Editing a minibinder against an Actinokineospora DivIVA domain-containing protein

Target, the DivIVA domain-containing protein (possibly one domain of it): MSLTPETVREVTFDKAPFGKRGYHEDQVDDFLDRVEAALSGRVALSVAEVREIAFDAAPRVKRGYNEDQVDEFLDSVAAELQARAVEDALKVIPANSEAPYLPLPPAPPGTRGYHPTDVERLAHLLDRAANEHGAGPTAEQVEGLRIGLSAYPGQGYHPGAVDAIKDAWLAVLRRR

Starting binder: MSSREEFEELVRAVEEFLERHPDDEGGLAIYLRWLLEKVRAGELDFEDVAYQFFKFLVRELRR

All structures and binding effects described here are computed predictions, not measurements.

What does Tyr31His + Trp34Met + Val49Leu + Phe56Glu do to the starting binder, the first parent sequence?

Result: The mutant is predicted to bind far more weakly, with no reliable pose. In the parent, Tyr31 and Trp34 on helix 2 cover the target's Pro103–Pro105 loop, and Phe56 on helix 3 lies against target Trp169. Removing the latter two rings and putting a charge beside Trp169 may be costly, but the edits cannot be separated.

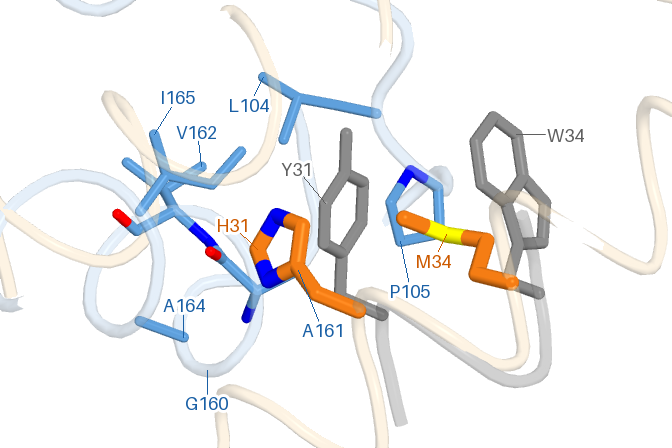
Tyr31His and Trp34Met overlaid on the parent's pose near target Leu104, Pro105 and Ile165, with old side chains gray, new ones orange and target residues blue. Dashes in these pictures mark polar contacts in a single prediction; the description keeps to bonds found in a majority of the models.

How does Gly27Ala + Trp34Tyr fare?

Result: It ranks far lower. Binder Gly27, on helix 2, grazes target Gly160, Ala161 and Ala164, where even an added methyl group might crowd the helix. Tyrosine also offers the target loop a smaller ring than Trp34 does. With no dependable pose, either edit could be responsible.

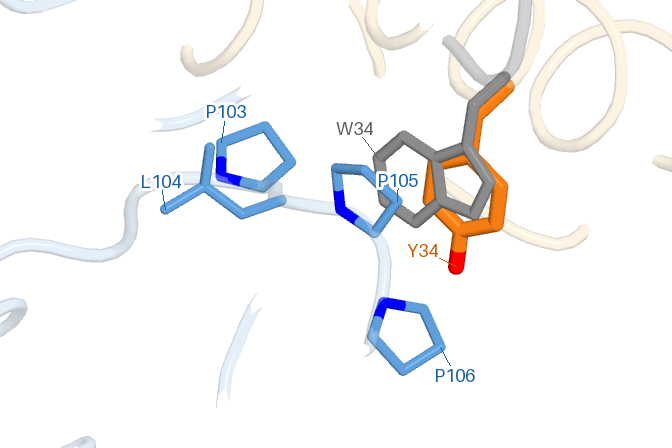
Trp34Tyr overlaid on the parent's pose beside target Pro103 to Pro106.

What happens with Ile30Leu + Tyr31Lys?

Result: Computed binding drops sharply, and the placement becomes uncertain. Binder Ile30 rests on target His158, and leucine is a mild substitute. Tyr31 hydrogen-bonds to the backbone of target Pro103 and nestles among Leu104, Pro105, Ala161 and Ile165. A flexible, charged lysine in that nonpolar pocket seems the likelier problem.

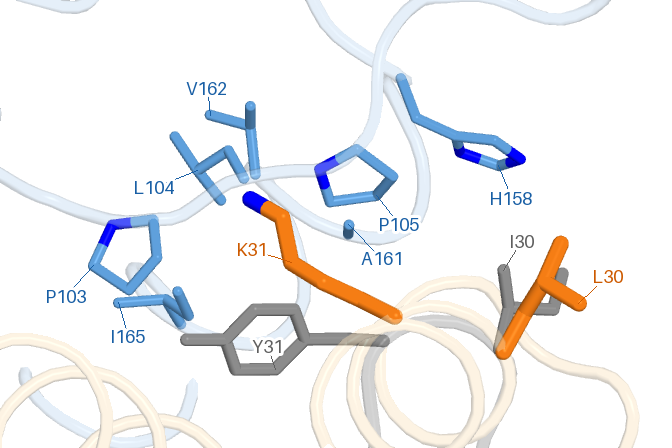
Tyr31Lys and Ile30Leu overlaid on the parent's pose near target Pro103, His158 and Ile165.

What is the effect of Leu57Met + Arg63Lys?

Result: The ranking is about the same, and the parent stays. On helix 3, Leu57 only brushes target Ala168, whereas the longer methionine packs against both Ile165 and Ala168. Lysine keeps a positive charge near target Arg175, so any repulsion remains. The backbone hydrogen bond from binder Ala50 to target Tyr101 disappears, perhaps offsetting the added packing.

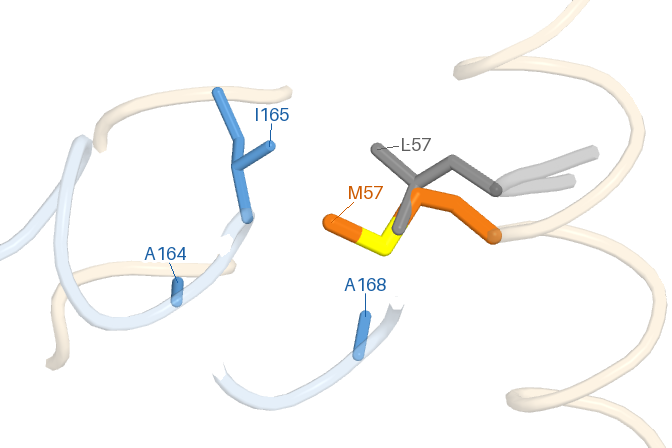
Leu57Met beside target Ala164, Ile165 and Ala168.

Where does Trp34Arg + Phe53Val + Lys55Arg + Phe56Ala rank?

Result: It ranks lower and has no trustworthy pose. Binder Phe53, on helix 3, sits among target Leu102, Leu126, Asp127 and Trp169, with Phe56 also against Trp169. Valine and alanine probably leave that area underfilled, while arginine takes the Trp34 ring off the target loop. Lys55 has no lasting contact to lose.

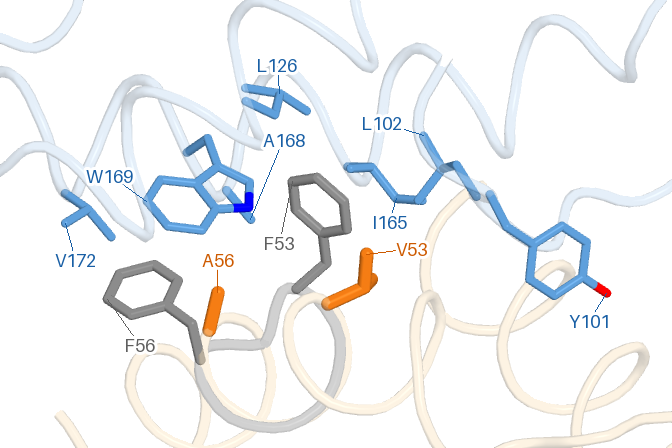
Phe53Val and Phe56Ala overlaid on the parent's pose near target Leu102, Leu126 and Trp169.

What follows from Leu35Gln + Ala50Met + Glu60Tyr + Arg63Gln?

Result: This mutant is less likely to bind, by the model, and its position is unclear. Binder Ala50 lies close against target Tyr101 and Pro103, where methionine may be too long. Tyrosine at 60 cannot keep the salt bridge to target Arg175, and glutamine at 35 puts a polar group near Pro103. Removing the Arg63 charge does not rescue the combination.

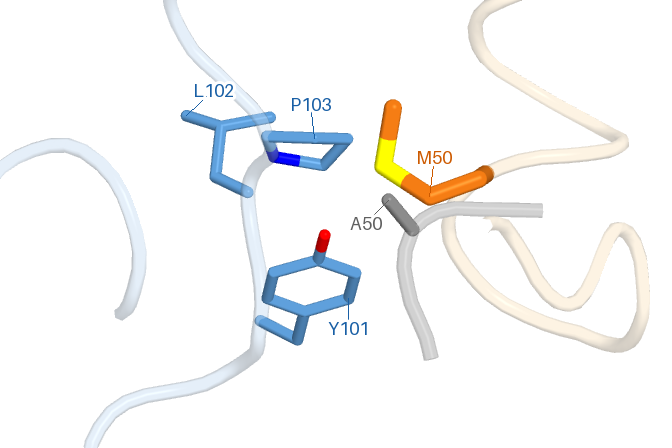
Ala50Met beside target Tyr101, Leu102 and Pro103.

How does Glu60Arg + Arg63Leu compare with the parent sequence?

Result: Computed binding is essentially unchanged, so neither edit is kept. Binder Arg60 touches target Ala171, giving up glutamate's packing on Val172 and salt bridge to Arg175. Leu63 makes no steady contact, which removes a like charge from beside Arg175. The Ala50 hydrogen bond and Phe53's contact with target Asp127 also go. The salt bridge appears dispensable, at least when Arg63 leaves with it.

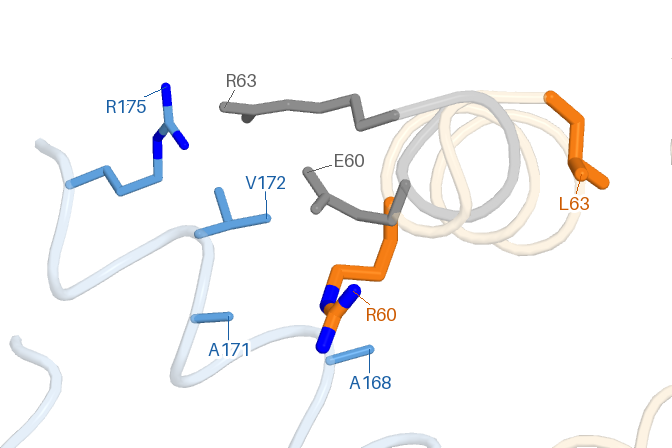
Glu60Arg and Arg63Leu near target Ala171, Val172 and Arg175.

What does the model make of Gly27Pro + Tyr31Phe + Gln52Arg + Lys55Arg?

Result: It predicts much weaker binding and settles on no pose. Proline may distort helix 2 where it passes target Gly160 and Ala161, and phenylalanine has no hydroxyl to offer the Pro103 backbone. Binder Gln52 only skims target Ala130 and Asn131, and Lys55 has no regular partner, so the arginines are less obvious suspects.

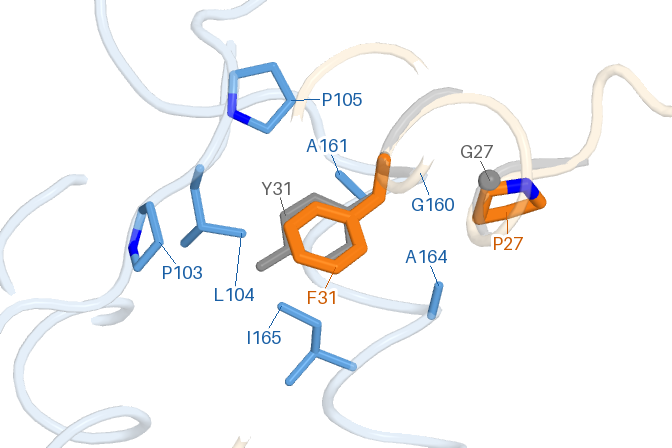
Tyr31Phe and Gly27Pro overlaid on the parent's pose near target Pro103, Gly160 and Ala161.

What about Leu28Asn + Leu35Met?

Result: The pair ranks lower, without a convincing pose. Binder Leu28, on helix 2, packs against target Ala164. Asparagine is more polar and less suited to helices, which could harm that contact or the binder's fold. Leu35 has only a slight contact with target Pro103, and methionine keeps it nonpolar.

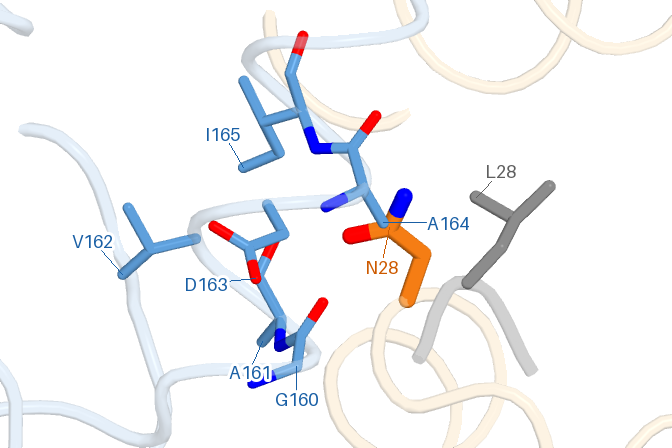
Leu28Asn overlaid on the parent's pose beside target Gly160 to Ile165.

How does Tyr31Val + Val49Ala turn out?

Result: Predicted binding goes down, and the pose is uncertain. Valine at binder position 31 is probably too short to span the space between target Pro105 and Ile165, and its side chain cannot hydrogen-bond to Pro103. Alanine trims Val49, which has only glancing contact with target Pro100 and Tyr101.

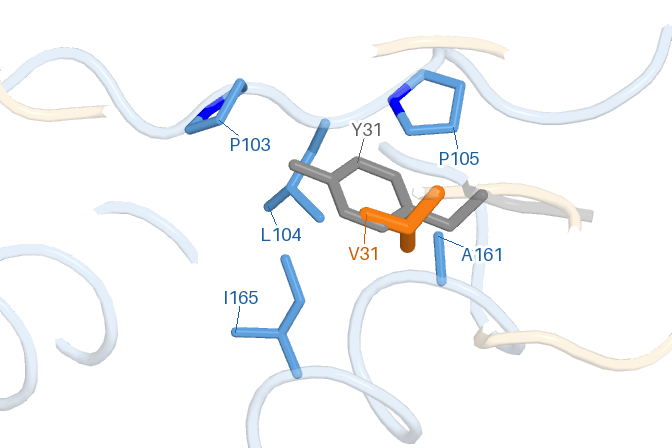
Tyr31Val among target Pro103, Leu104, Pro105, Ala161 and Ile165.

What comes of Leu35Ile + Ala50Val + Glu60Asp + Arg63His?

Result: The mutant ranks about level with the parent, which is retained. Binder Ile35 packs more fully on target Pro103, and Val50 rests on Tyr101 and Pro103 without alanine's backbone hydrogen bond. Asp60 keeps the salt bridge to target Arg175 but loses Val172, while His63 has no steady contact. These positions seem to tolerate modest changes.

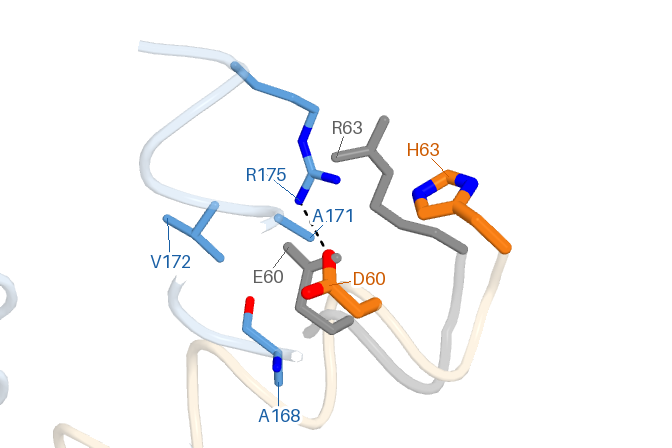
Glu60Asp and Arg63His near target Val172 and Arg175.

What does Tyr31Met + Asp48His do?

Result: The edits are predicted to weaken binding, leaving no clear pose. Methionine suits nonpolar neighbors such as target Ile165, but lacks both a ring and a hydrogen-bond donor for Pro103. Binder Asp48, in the loop before helix 3, touches target Tyr101, and replacing it may also disturb the start of that helix.

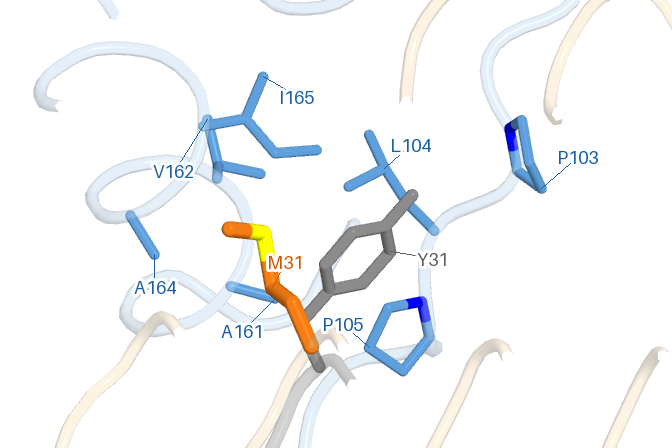
Tyr31Met overlaid on the parent's pose near target Pro103, Pro105 and Ile165.

How does Tyr31His + Phe53His rank?

Result: It ranks higher and becomes the parent sequence. Binder His31 keeps the hydrogen bond to the target's Pro103 backbone and most of tyrosine's packing, though not on Leu104. His53 stays against target Leu102 and Leu126, leaves Trp169, and hydrogen-bonds to Asp127, which phenylalanine could only touch.

Binder Trp34, Leu35 and Phe56 gain packing on target Pro106, Pro103 and Ala168, respectively, while the Ala50 hydrogen bond and some Leu44 and Glu60 packing are lost. Giving Asp127 a polar partner plausibly helps, though neither edit is tested alone. Tyr31His also appears in the first mutant, so that drop probably owes more to its companions.

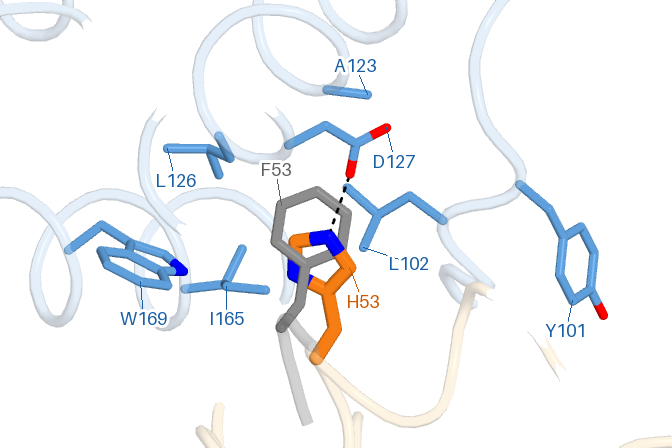
Phe53His among target Leu102, Leu126, Asp127 and Trp169.

What happens when this parent receives His31Phe + His53Phe?

Result: Computed binding goes down, so the histidines stay. Binder Phe31 packs on target Leu104, Ala161 and Ile165 but cannot hydrogen-bond to Pro103. Phe53 reaches target Ile165 and Trp169 but loses the bond to Asp127. Binder Glu60 pairs with target Arg175, while Ala50 loses Pro103, and Phe56 and Glu60 lose Ala168. The comparison suggests that a polar group matters on at least one of these rings.

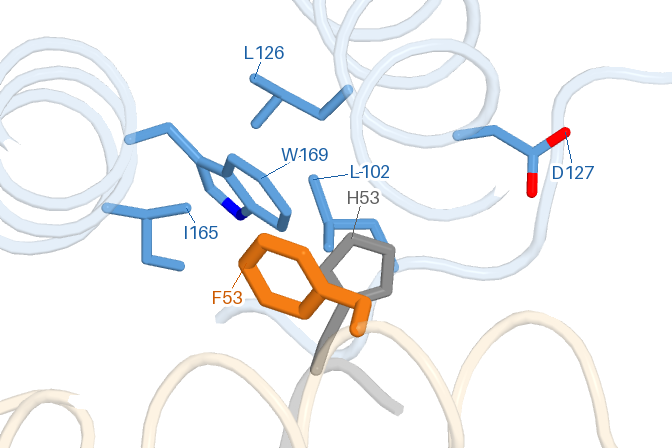
His53Phe among target Leu102, Leu126, Asp127, Ile165 and Trp169.

What is predicted for Gly27Phe + Ala50Asp + Glu60Ile + Arg63Leu?

Result: The mutant is far less likely to bind, by the model, and cannot be placed reliably. Phenylalanine adds a large ring where the binder runs close to target Gly160, Ala161 and Ala164. Aspartate puts a charge against target Tyr101 and Pro103. Both look more disruptive than the edits at 60 and 63, near target Ala168 and Arg175, where earlier changes were tolerated.

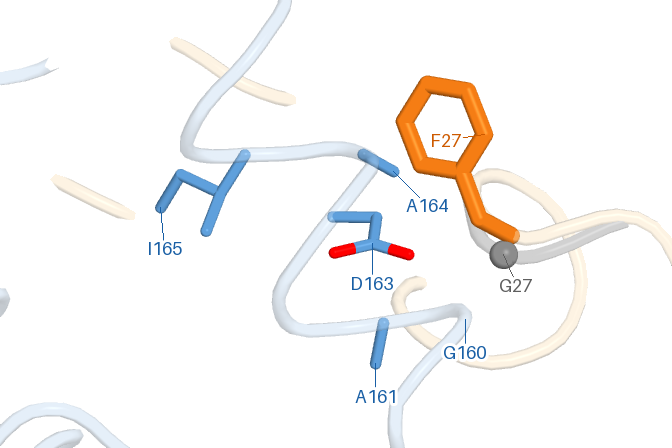
Gly27Phe overlaid on the parent's pose near target Gly160, Ala161 and Ala164.

How does Asp23Glu + Trp34Tyr + Val49Pro + Leu61Ile fare?

Result: It is predicted to strengthen binding greatly, and all its edits pass into the parent sequence. Binder Tyr34 covers target Pro103 to Pro106, as tryptophan did. Pro49 packs against target Tyr101, which valine only grazed, and may steady the start of helix 3. Binder Ile30, Lys38 and Gln52 gain packing on target Pro105, Pro103 and Asn131, respectively.

Positions 23 and 61 have no steady target contact before or after, and the contacts do not reveal which edit matters most. Since Tyr34 is acceptable here, Gly27Ala becomes the likelier cause of the earlier drop with Trp34Tyr, although the parents differ.

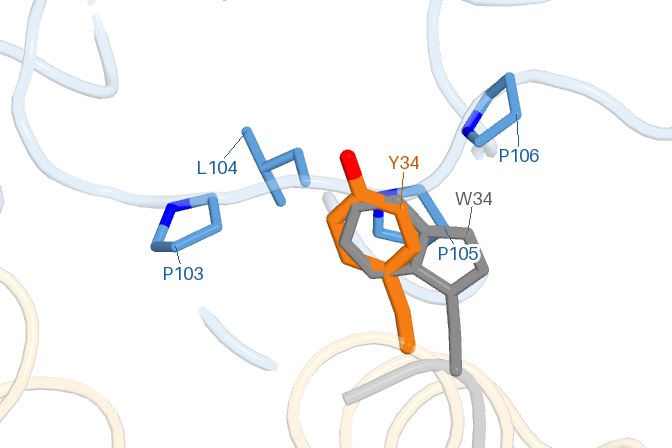
Trp34Tyr beside target Pro103, Leu104, Pro105 and Pro106.

What is the effect of Gly27Ala + Ile30Gln + His31Trp + Tyr34Ile?

Result: It ranks far lower, with no dependable pose, and is not kept. All the edits fall on helix 2. Alanine may crowd target Ala161, glutamine replaces a nonpolar contact with Pro105 and His158, tryptophan may overfill the pocket by Ile165, and isoleucine removes the ring lying along Pro103 to Pro106.

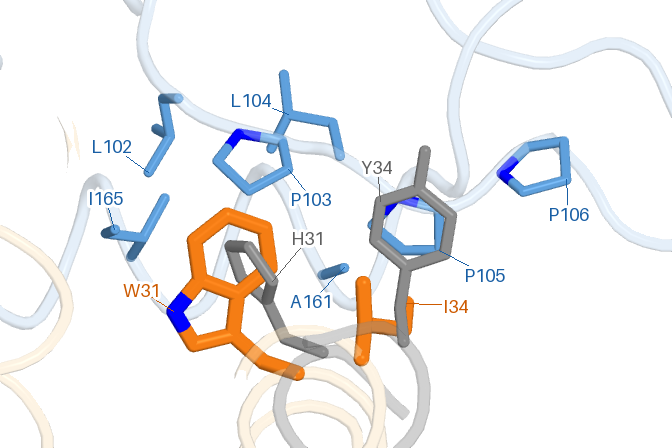
His31Trp and Tyr34Ile near target Pro103 to Pro106, Ala161 and Ile165.

The best design overall carries Asp23Glu + Tyr31His + Trp34Tyr + Val49Pro + Phe53His + Leu61Ile. It ranks far above the start and has a confidently predicted interface.

Final binder: MSSREEFEELVRAVEEFLERHPEDEGGLAIHLRYLLEKVRAGELDFEDPAYQHFKFLVREIRR

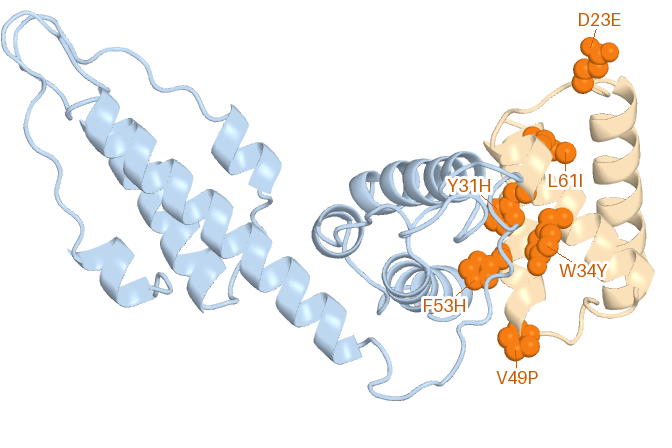
The whole final complex, with the target pale blue, the binder pale orange and side chains that differ from the start as orange spheres.

What does this target want from a binder?

The predictions favor rings along its proline-rich loop: tyrosine or tryptophan at binder position 34 over Pro103 to Pro106, and proline at 49 against Tyr101. At 31 they favor a ring that can hydrogen-bond to the Pro103 backbone while packing toward Ile165. At 53 they favor histidine, which lies against Leu102 and Leu126 and bonds to Asp127. Nonpolar support comes from binder Ile30 on target Pro105 and His158, Leu35 and a small residue at 50 on Pro103, Phe56 on Ile165, Ala168, Trp169 and Val172, and Leu57 on Ile165.

The predictions disfavor replacing binder Gly27, removing the rings at 31, 34, 53 or 56, and putting long or charged side chains at 50. These lessons all come from combined edits, so each is an inference. Positions 60 and 63 appear more forgiving, and the best design does without a salt bridge to target Arg175.